Researcher: The target is a LytR/AlgR family response regulator transcription factor from Spirosoma, possibly a single domain of it: MNAPLPPLSKLIKIPGIASPVQSETISHFEGFGNYSRLFFLGKSAPVVVSQTLKLFELQLPNFLRVSKSHLVNPQHIISLDNLKGRSNQLTLSNEVFVPVSRRRIDGIRTQLSVQGVH

The starting nanobody, numbered sequentially along its chain, is: QVQLVESGGGLVQAGGSLRLSCAASGSLSNANLLGWYRQAPGKQRELVAVIFYSGTANYADSVEGRSTISSDNAKNTVYLQLSSLKPEDTAVYYCNALYPSGRNRFGRDQYWGQGTQVTVSS

Predicted structure:
Amino acid sequence: MNAPLPPLSKLIKIPGIASPVQSETISHFEGFGNYSRLFFLGKSAPVVVSQTLKLFELQLPNFLRVSKSHLVNPQHIISLDNLKGRSNQLTLSNEVFVPVSRRRIDGIRTQLSVQGVH
Amino acid sequence: QVQLVESGGGLVQAGGSLRLSCAASGSLSNANLLGWYRQAPGKQRELVAVIFYSGTANYADSVEGRSTISSDNAKNTVYLQLSSLKPEDTAVYYCNALYPSGRNRFGRDQYWGQGTQVTVSS
């Protein structure tokens, strides 16, 4: 039996944000064009940054790239649903729903299993 | 496995203050985050405040500047202090805790209290 992983957080520098950010406070990133929207748990407005999801994926190797447009903090994942005839969907702790692309679903299940080793 | 019980709600006049408490039946020290949500009649439940493992706290815009979330791990209790209360703060307030899961391969164990009513009169 694998014990649950302890909470993971580190201070990271985000371009356009003056103070370092604790990664635990980040819910997810949403990509659009050459920009990303950074969402914090507890804040309604995202922060728009001029960096792509690929850059943040490299800085935050424990975060999960679940689609072309979404990078998610696994510490806030409540469930992954794969309903018959519907797209795979993550539910996050603030009841945010994030689609998981078909191409990535098997890899995401594996990554969640390793991190959820959990 | 973990039970959360809220207290401290009640009727208060606008401009007043209230301190909500949430007692946990287990340790709060290993929680990923602790939070307070609220649900007004006919509305969706909304986040009010969260405190993370690091001690960082985030607040909804509607209560920022007039609310404080804190925890006392020795007492297994999380608090929400609300001040400058407004009629729109009237809601059932729910305690929330998110723990690392030992059983759930794809997520965290999430626990909710039963809620405590806060009513703010004008």

Modeller: Every structure and outcome here is computed, and no binding has been measured.

Researcher: The first round is S101Y, in the binder's CDR3. How does it fare?

Modeller: It underperforms the starting design in silico. The serine only grazes target P4 and G116, whereas tyrosine lies against A3, P4, L5 and G116 and hydrogen-bonds to the A3 backbone. These added contacts don't explain the loss.

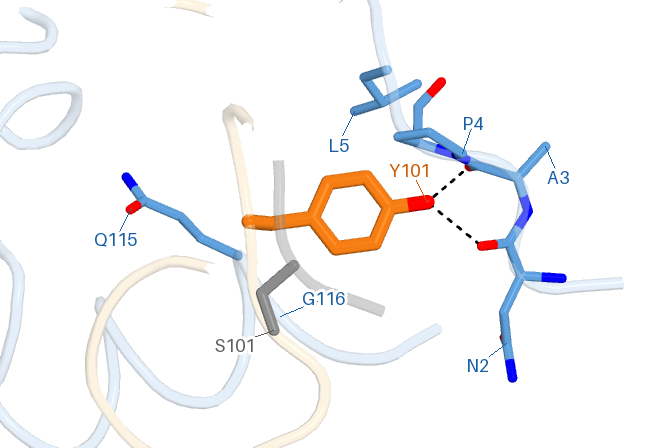
S101Y beside target A3, P4, L5 and G116, with the old side chain gray, the new one orange and target residues blue. Only one of the repeated predictions is pictured each time, with dashes for its possible hydrogen bonds; the discussion ignores those that don't recur across predictions.

Researcher: What about F106W, in the same loop?

Modeller: The prediction is essentially unchanged, so we keep the starting design. Phenylalanine rests on target L112, and the larger tryptophan also reaches P74 and Q111, with no evident benefit.

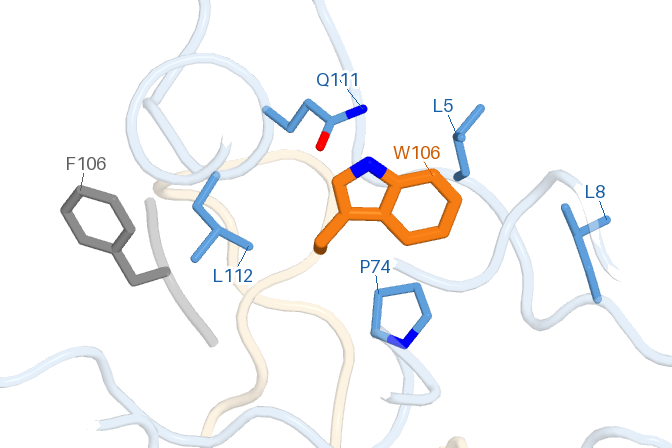
F106W with target P74, Q111 and L112, the old binder overlaid on the new pose.

Researcher: And N104S together with G107L, both in CDR3?

Modeller: That is a predicted gain, and it becomes the running best. Binder N104 has no stable contact, but serine hydrogen-bonds to the backbone of target L112. Glycine hardly reaches target I77, while leucine sits against I77 and L112. Binder R105 also gains a backbone hydrogen bond with target V114. Covering hydrophobic side chains plausibly helps, though neither substitution can be credited alone.

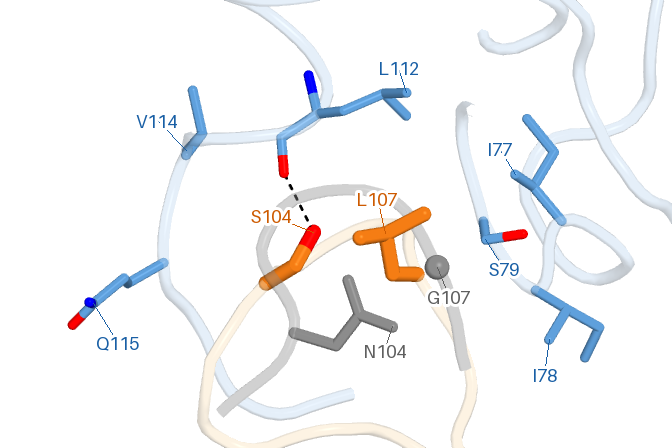
N104S and G107L with target I77, L112 and V114, the old binder overlaid on the new pose.

Researcher: Suppose S101Y is paired with F106S.

Modeller: The pair is predicted to bind worse than the running best. Position 101 goes from no lasting contact to brushing target Q115. Serine at 106 gives up phenylalanine's contacts with target P74, Q111 and L112 and just skims I78. The pose shifts, and the new hydrogen bonds from binder S104 and R105 disappear. Lost hydrophobic packing is a likely cause, but S101Y is also unfavorable alone.

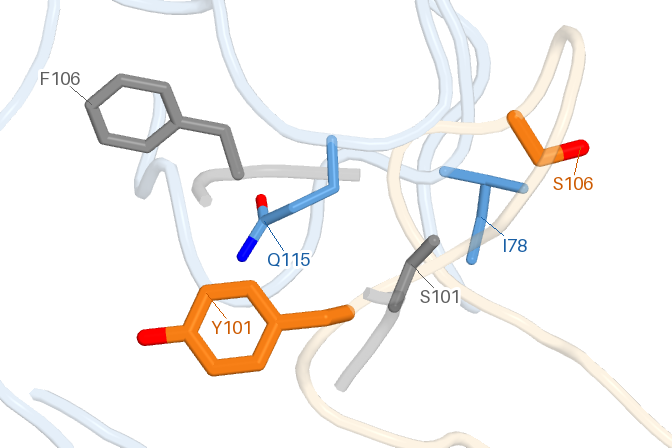
F106S and S101Y with target I78 and Q115, the old binder overlaid on the new pose.

Researcher: What does R108Y do, further along CDR3?

Modeller: We expect a weaker binder. Like arginine, tyrosine lies on target Q75 and makes a backbone hydrogen bond with I77. Elsewhere, binder R105 loses target V114, and binder Q110 loses its bond to the target S93 backbone, although other contacts form. The cost may be indirect, through the way the loop settles.

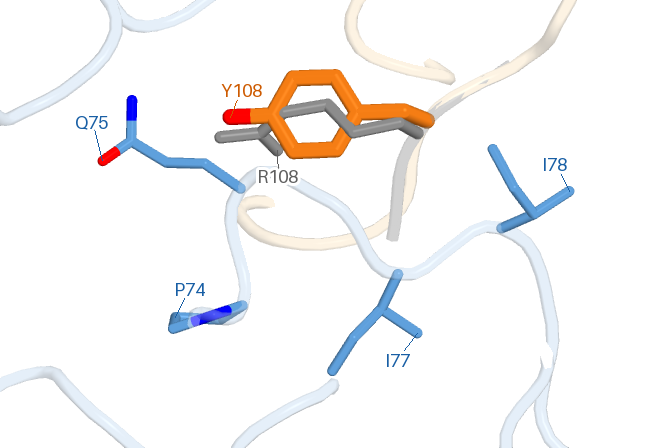
R108Y with target P74, Q75, I77 and I78.

Researcher: Next is Y59T in CDR2, with L107P.

Modeller: This is a predicted loss. Position 59 keeps its hydrogen bond to target K43, which uses the binder's backbone. Proline at 107 contacts target I78 and S79 instead of I77 and L112, and binder S104 and R105 lose their bonds to the target backbone. Proline's constrained ring may reshape the loop, though the pair isn't separated.

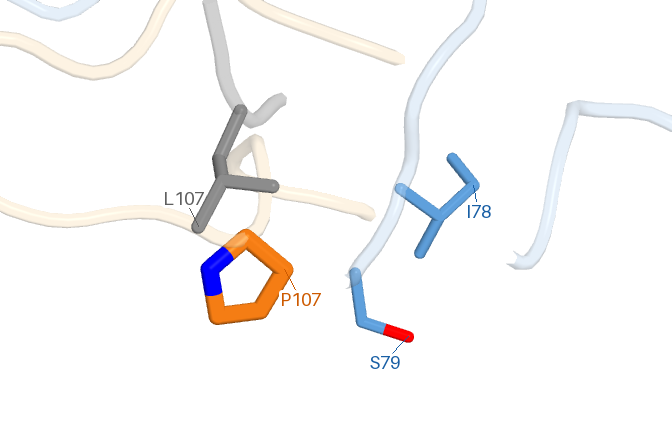
L107P with target I78 and S79, the old binder overlaid on the new pose.

Researcher: How about T56S and Y59W in CDR2, plus L98E in CDR3?

Modeller: They come out about level in silico, and the running best stands. Serine loosens threonine's contact with target T25, and tryptophan preserves the backbone bond to K43. Glutamate still lies on target I78 and hydrogen-bonds to S93, where leucine simply packs. The pose shifts, with CDR3 gaining target L5 and losing its bond to V114, so the changes may offset one another.

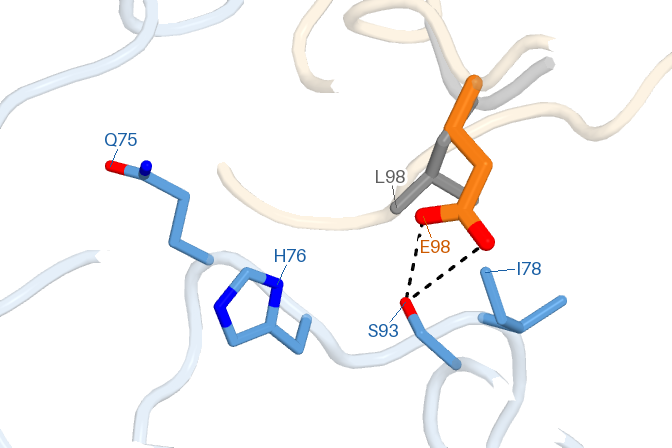
L98E with target Q75, H76, I78 and S93.

Researcher: What happens with Y53S in CDR2 and R105G in CDR3?

Modeller: The variant underperforms in silico. Serine loses the tyrosine ring's contact with target P6 and P7. Glycine retains the backbone bond with target V114, but has no side chain to lay against V114 and H118. Binder S54 also loses its backbone bond to target E24. Either trimmed side chain could be responsible.

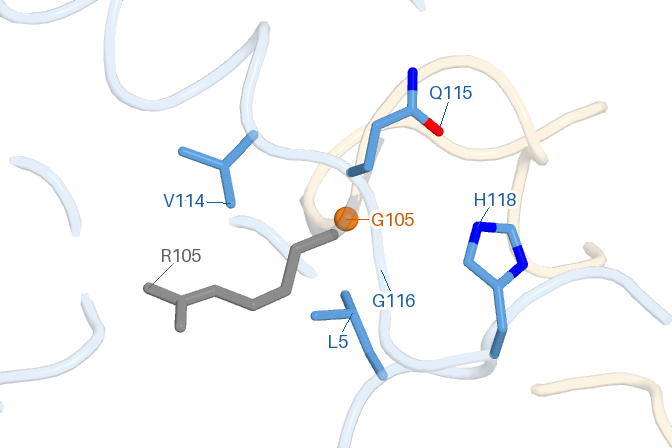
R105G with target L5, V114 and H118.

Researcher: And F106L by itself?

Modeller: It is predicted to bind better and joins the running best. Leucine keeps phenylalanine's contacts with target P74, Q111 and L112 and adds L5 and L64. The pose shifts: binder R105 swaps its backbone bond with target V114 for bonds with L5 and L112, and binder N32 bonds to target Q75. Since tryptophan brings no gain, the branched shape probably suits this hydrophobic patch better than extra bulk does.

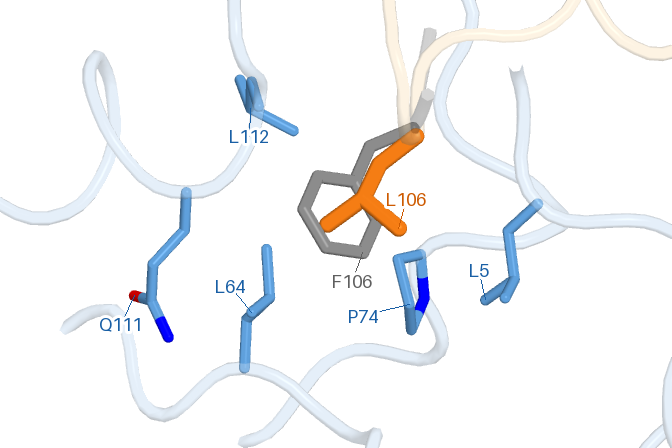
F106L with target L5, L64, P74, Q111 and L112.

Researcher: Now L33S in CDR1, F52R in CDR2 and P100I in CDR3.

Modeller: That brings a large predicted loss. In the running best, L33 lightly touches target L41, H76 and S93, F52 lies across E24, T25 and L41, and P100 rests on P4. The variant has no reliable placement on the target, so I can't describe new contacts or single out a substitution.

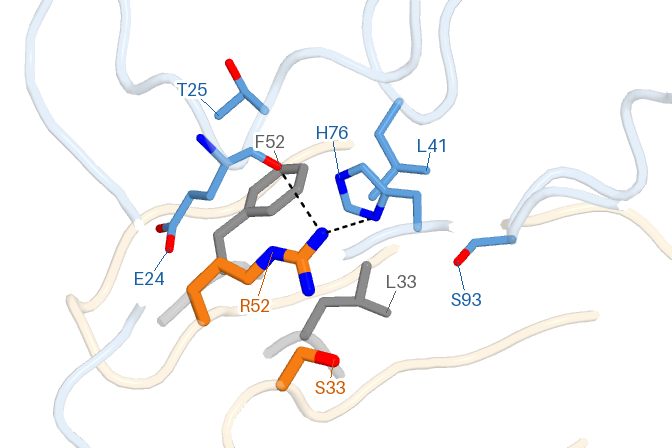
F52R and L33S with target E24, T25, L41, H76 and S93.

Researcher: What of L33F, T56V and L98F together?

Modeller: They outperform the running best in silico, and all three carry forward. F33 packs against target L41, H76 and S93, which leucine scarcely reaches. F98 adds target H76 to leucine's contacts with I78 and S93. Position 56 moves from target T25 to Q22. In the binder's framework, Y37 gains target N94 and L47 gains L41. The rings plausibly fill space around target H76, but the gain belongs to the set.

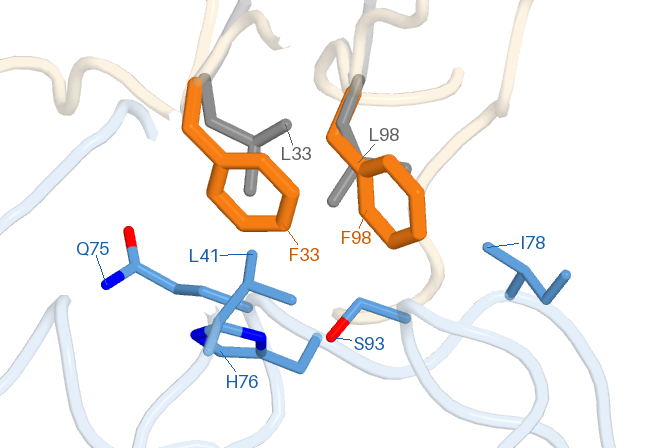
L98F and L33F with target L41, H76, I78 and S93.

Researcher: Take F52L and N58I, both in CDR2, with R108Y.

Modeller: We expect a much weaker binder, with no dependable pose. At stake are F52's packing on target E24, T25 and L41, N58's hydrogen bond to the target L41 backbone, and R108's contacts with target L5, Q75 and I77. Isoleucine's side chain cannot hydrogen-bond, but any of the three could contribute.

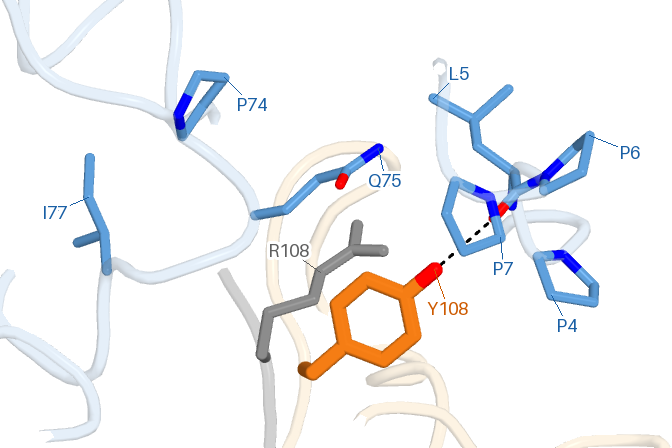
R108Y with target L5, Q75 and I77.

Researcher: What does F52Q do alone?

Modeller: It is predicted to bind far worse, and this isolates position 52. Phenylalanine spans target E24, T25 and L41, while with glutamine no convincing pose emerges. I infer that the broad hydrophobic ring anchors the interface, which also fits the losses in variants carrying arginine or leucine there.

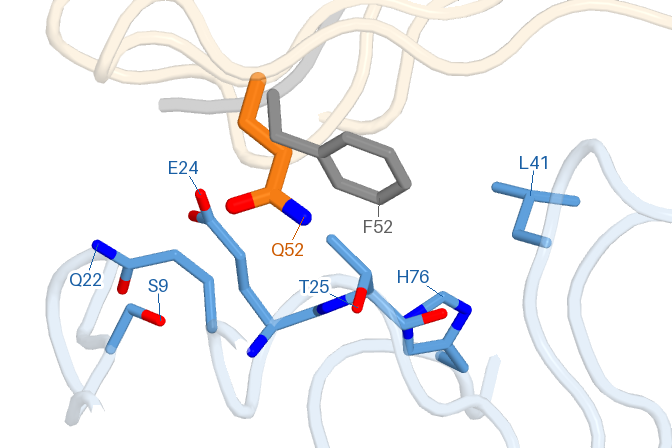
F52Q with target E24, T25 and L41, the variant overlaid on the earlier design's pose.

Researcher: How do S101L and L107T fare?

Modeller: They give a predicted loss. Position 101 trades a faint touch on target P4 for one on I78. L107 contacts target I77, S79, L112 and V114, whereas threonine merely brushes I78, and binder S104 loses its bond to target L112. The shorter, more polar threonine probably covers this patch poorly, though S101L may share the cost.

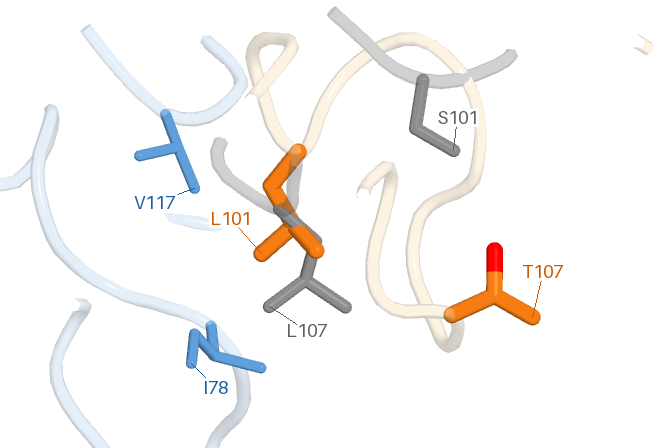
L107T and S101L with target I78 and V117, the old binder overlaid on the new pose.

Researcher: And F98S with L107F?

Modeller: That pair underperforms by a wide margin in silico. Serine at 98 loses the ring's hold on target H76, I78 and S93. Phenylalanine at 107 keeps target I77, S79 and L112, drops V114, and adds L80 and I78, including a backbone bond to the latter. Binder L106 also loses target L64. The vacated space at 98 may be the problem, but the ring at 107 could also disturb the loop.

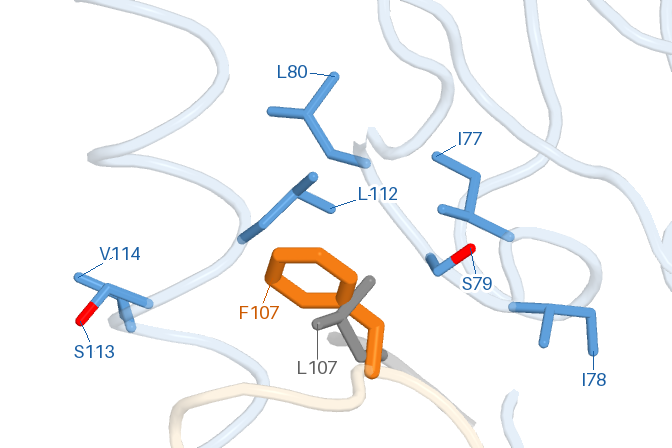
L107F with target I77, I78, S79, L80 and L112.

Researcher: What about F33V with F52L?

Modeller: The predicted loss is large, and the pose is too uncertain to interpret. The substitutions remove one ring from target L41, H76 and S93 and another from E24, T25 and L41. Both replacements are hydrophobic, which suggests that size and shape matter as well in at least one of these places.

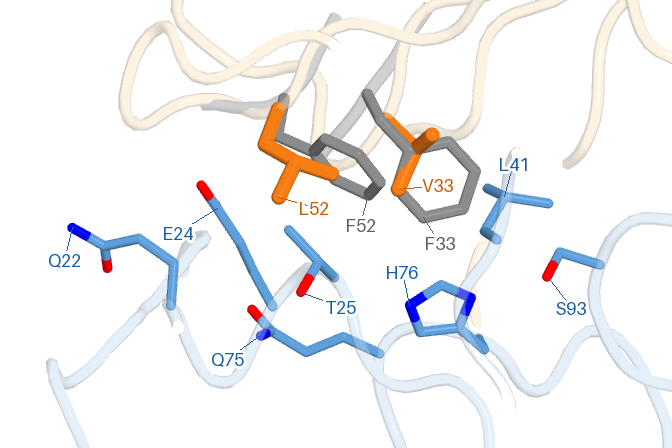
F33V and F52L with target E24, T25, L41, H76 and S93, the variant overlaid on the earlier design's pose.

Researcher: And S54F with N58S, in CDR2?

Modeller: This is expected to be a far weaker binder. Phenylalanine reaches target P7, L8, S9 and E24 and keeps the backbone bond to E24, but loses serine's side-chain bond to it. Serine at 58 still bonds to the target L41 backbone but leaves G42 and K43. Binder N32 also loses target P7. The extra packing apparently cannot offset these losses, whichever substitution drives them.

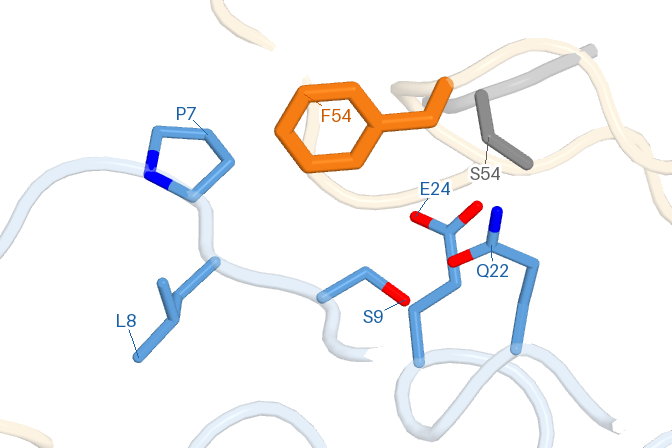
S54F with target P7, L8, S9 and E24.

Researcher: Which design comes out best overall?

Modeller: The one carrying L33F, T56V, L98F, N104S, F106L and G107L. It is predicted to bind far better than the start, with a confidently modelled interface: QVQLVESGGGLVQAGGSLRLSCAASGSLSNANFLGWYRQAPGKQRELVAVIFYSGVANYADSVEGRSTISSDNAKNTVYLQLSSLKPEDTAVYYCNAFYPSGRSRLLRDQYWGQGTQVTVSS

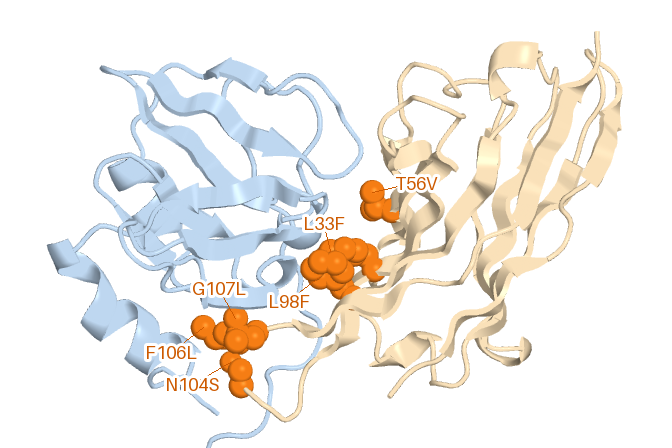
The whole final complex, with the target pale blue, the binder pale orange and side chains that differ from the start as orange spheres.

Researcher: So what does this target want from a binder?

Modeller: The predictions favor aromatic rings around target L41 and H76: binder F52 most clearly, with F33 and F98 supported as part of a set. In CDR3 they favor leucine at 106, against target L5, L64, P74 and L112, and at 107, against I77, L112 and V114. They also favor keeping the binder's polar links, S54 to target E24, N58 to L41 and S104 to L112, though none is isolated.

They argue against replacing F52, putting tyrosine at 101 or 108, and combinations that trim Y53, F98 or R105 to serine or glycine. Added contacts alone don't ensure a predicted gain; the favored side chains appear to fill hydrophobic patches while leaving their neighbors well placed.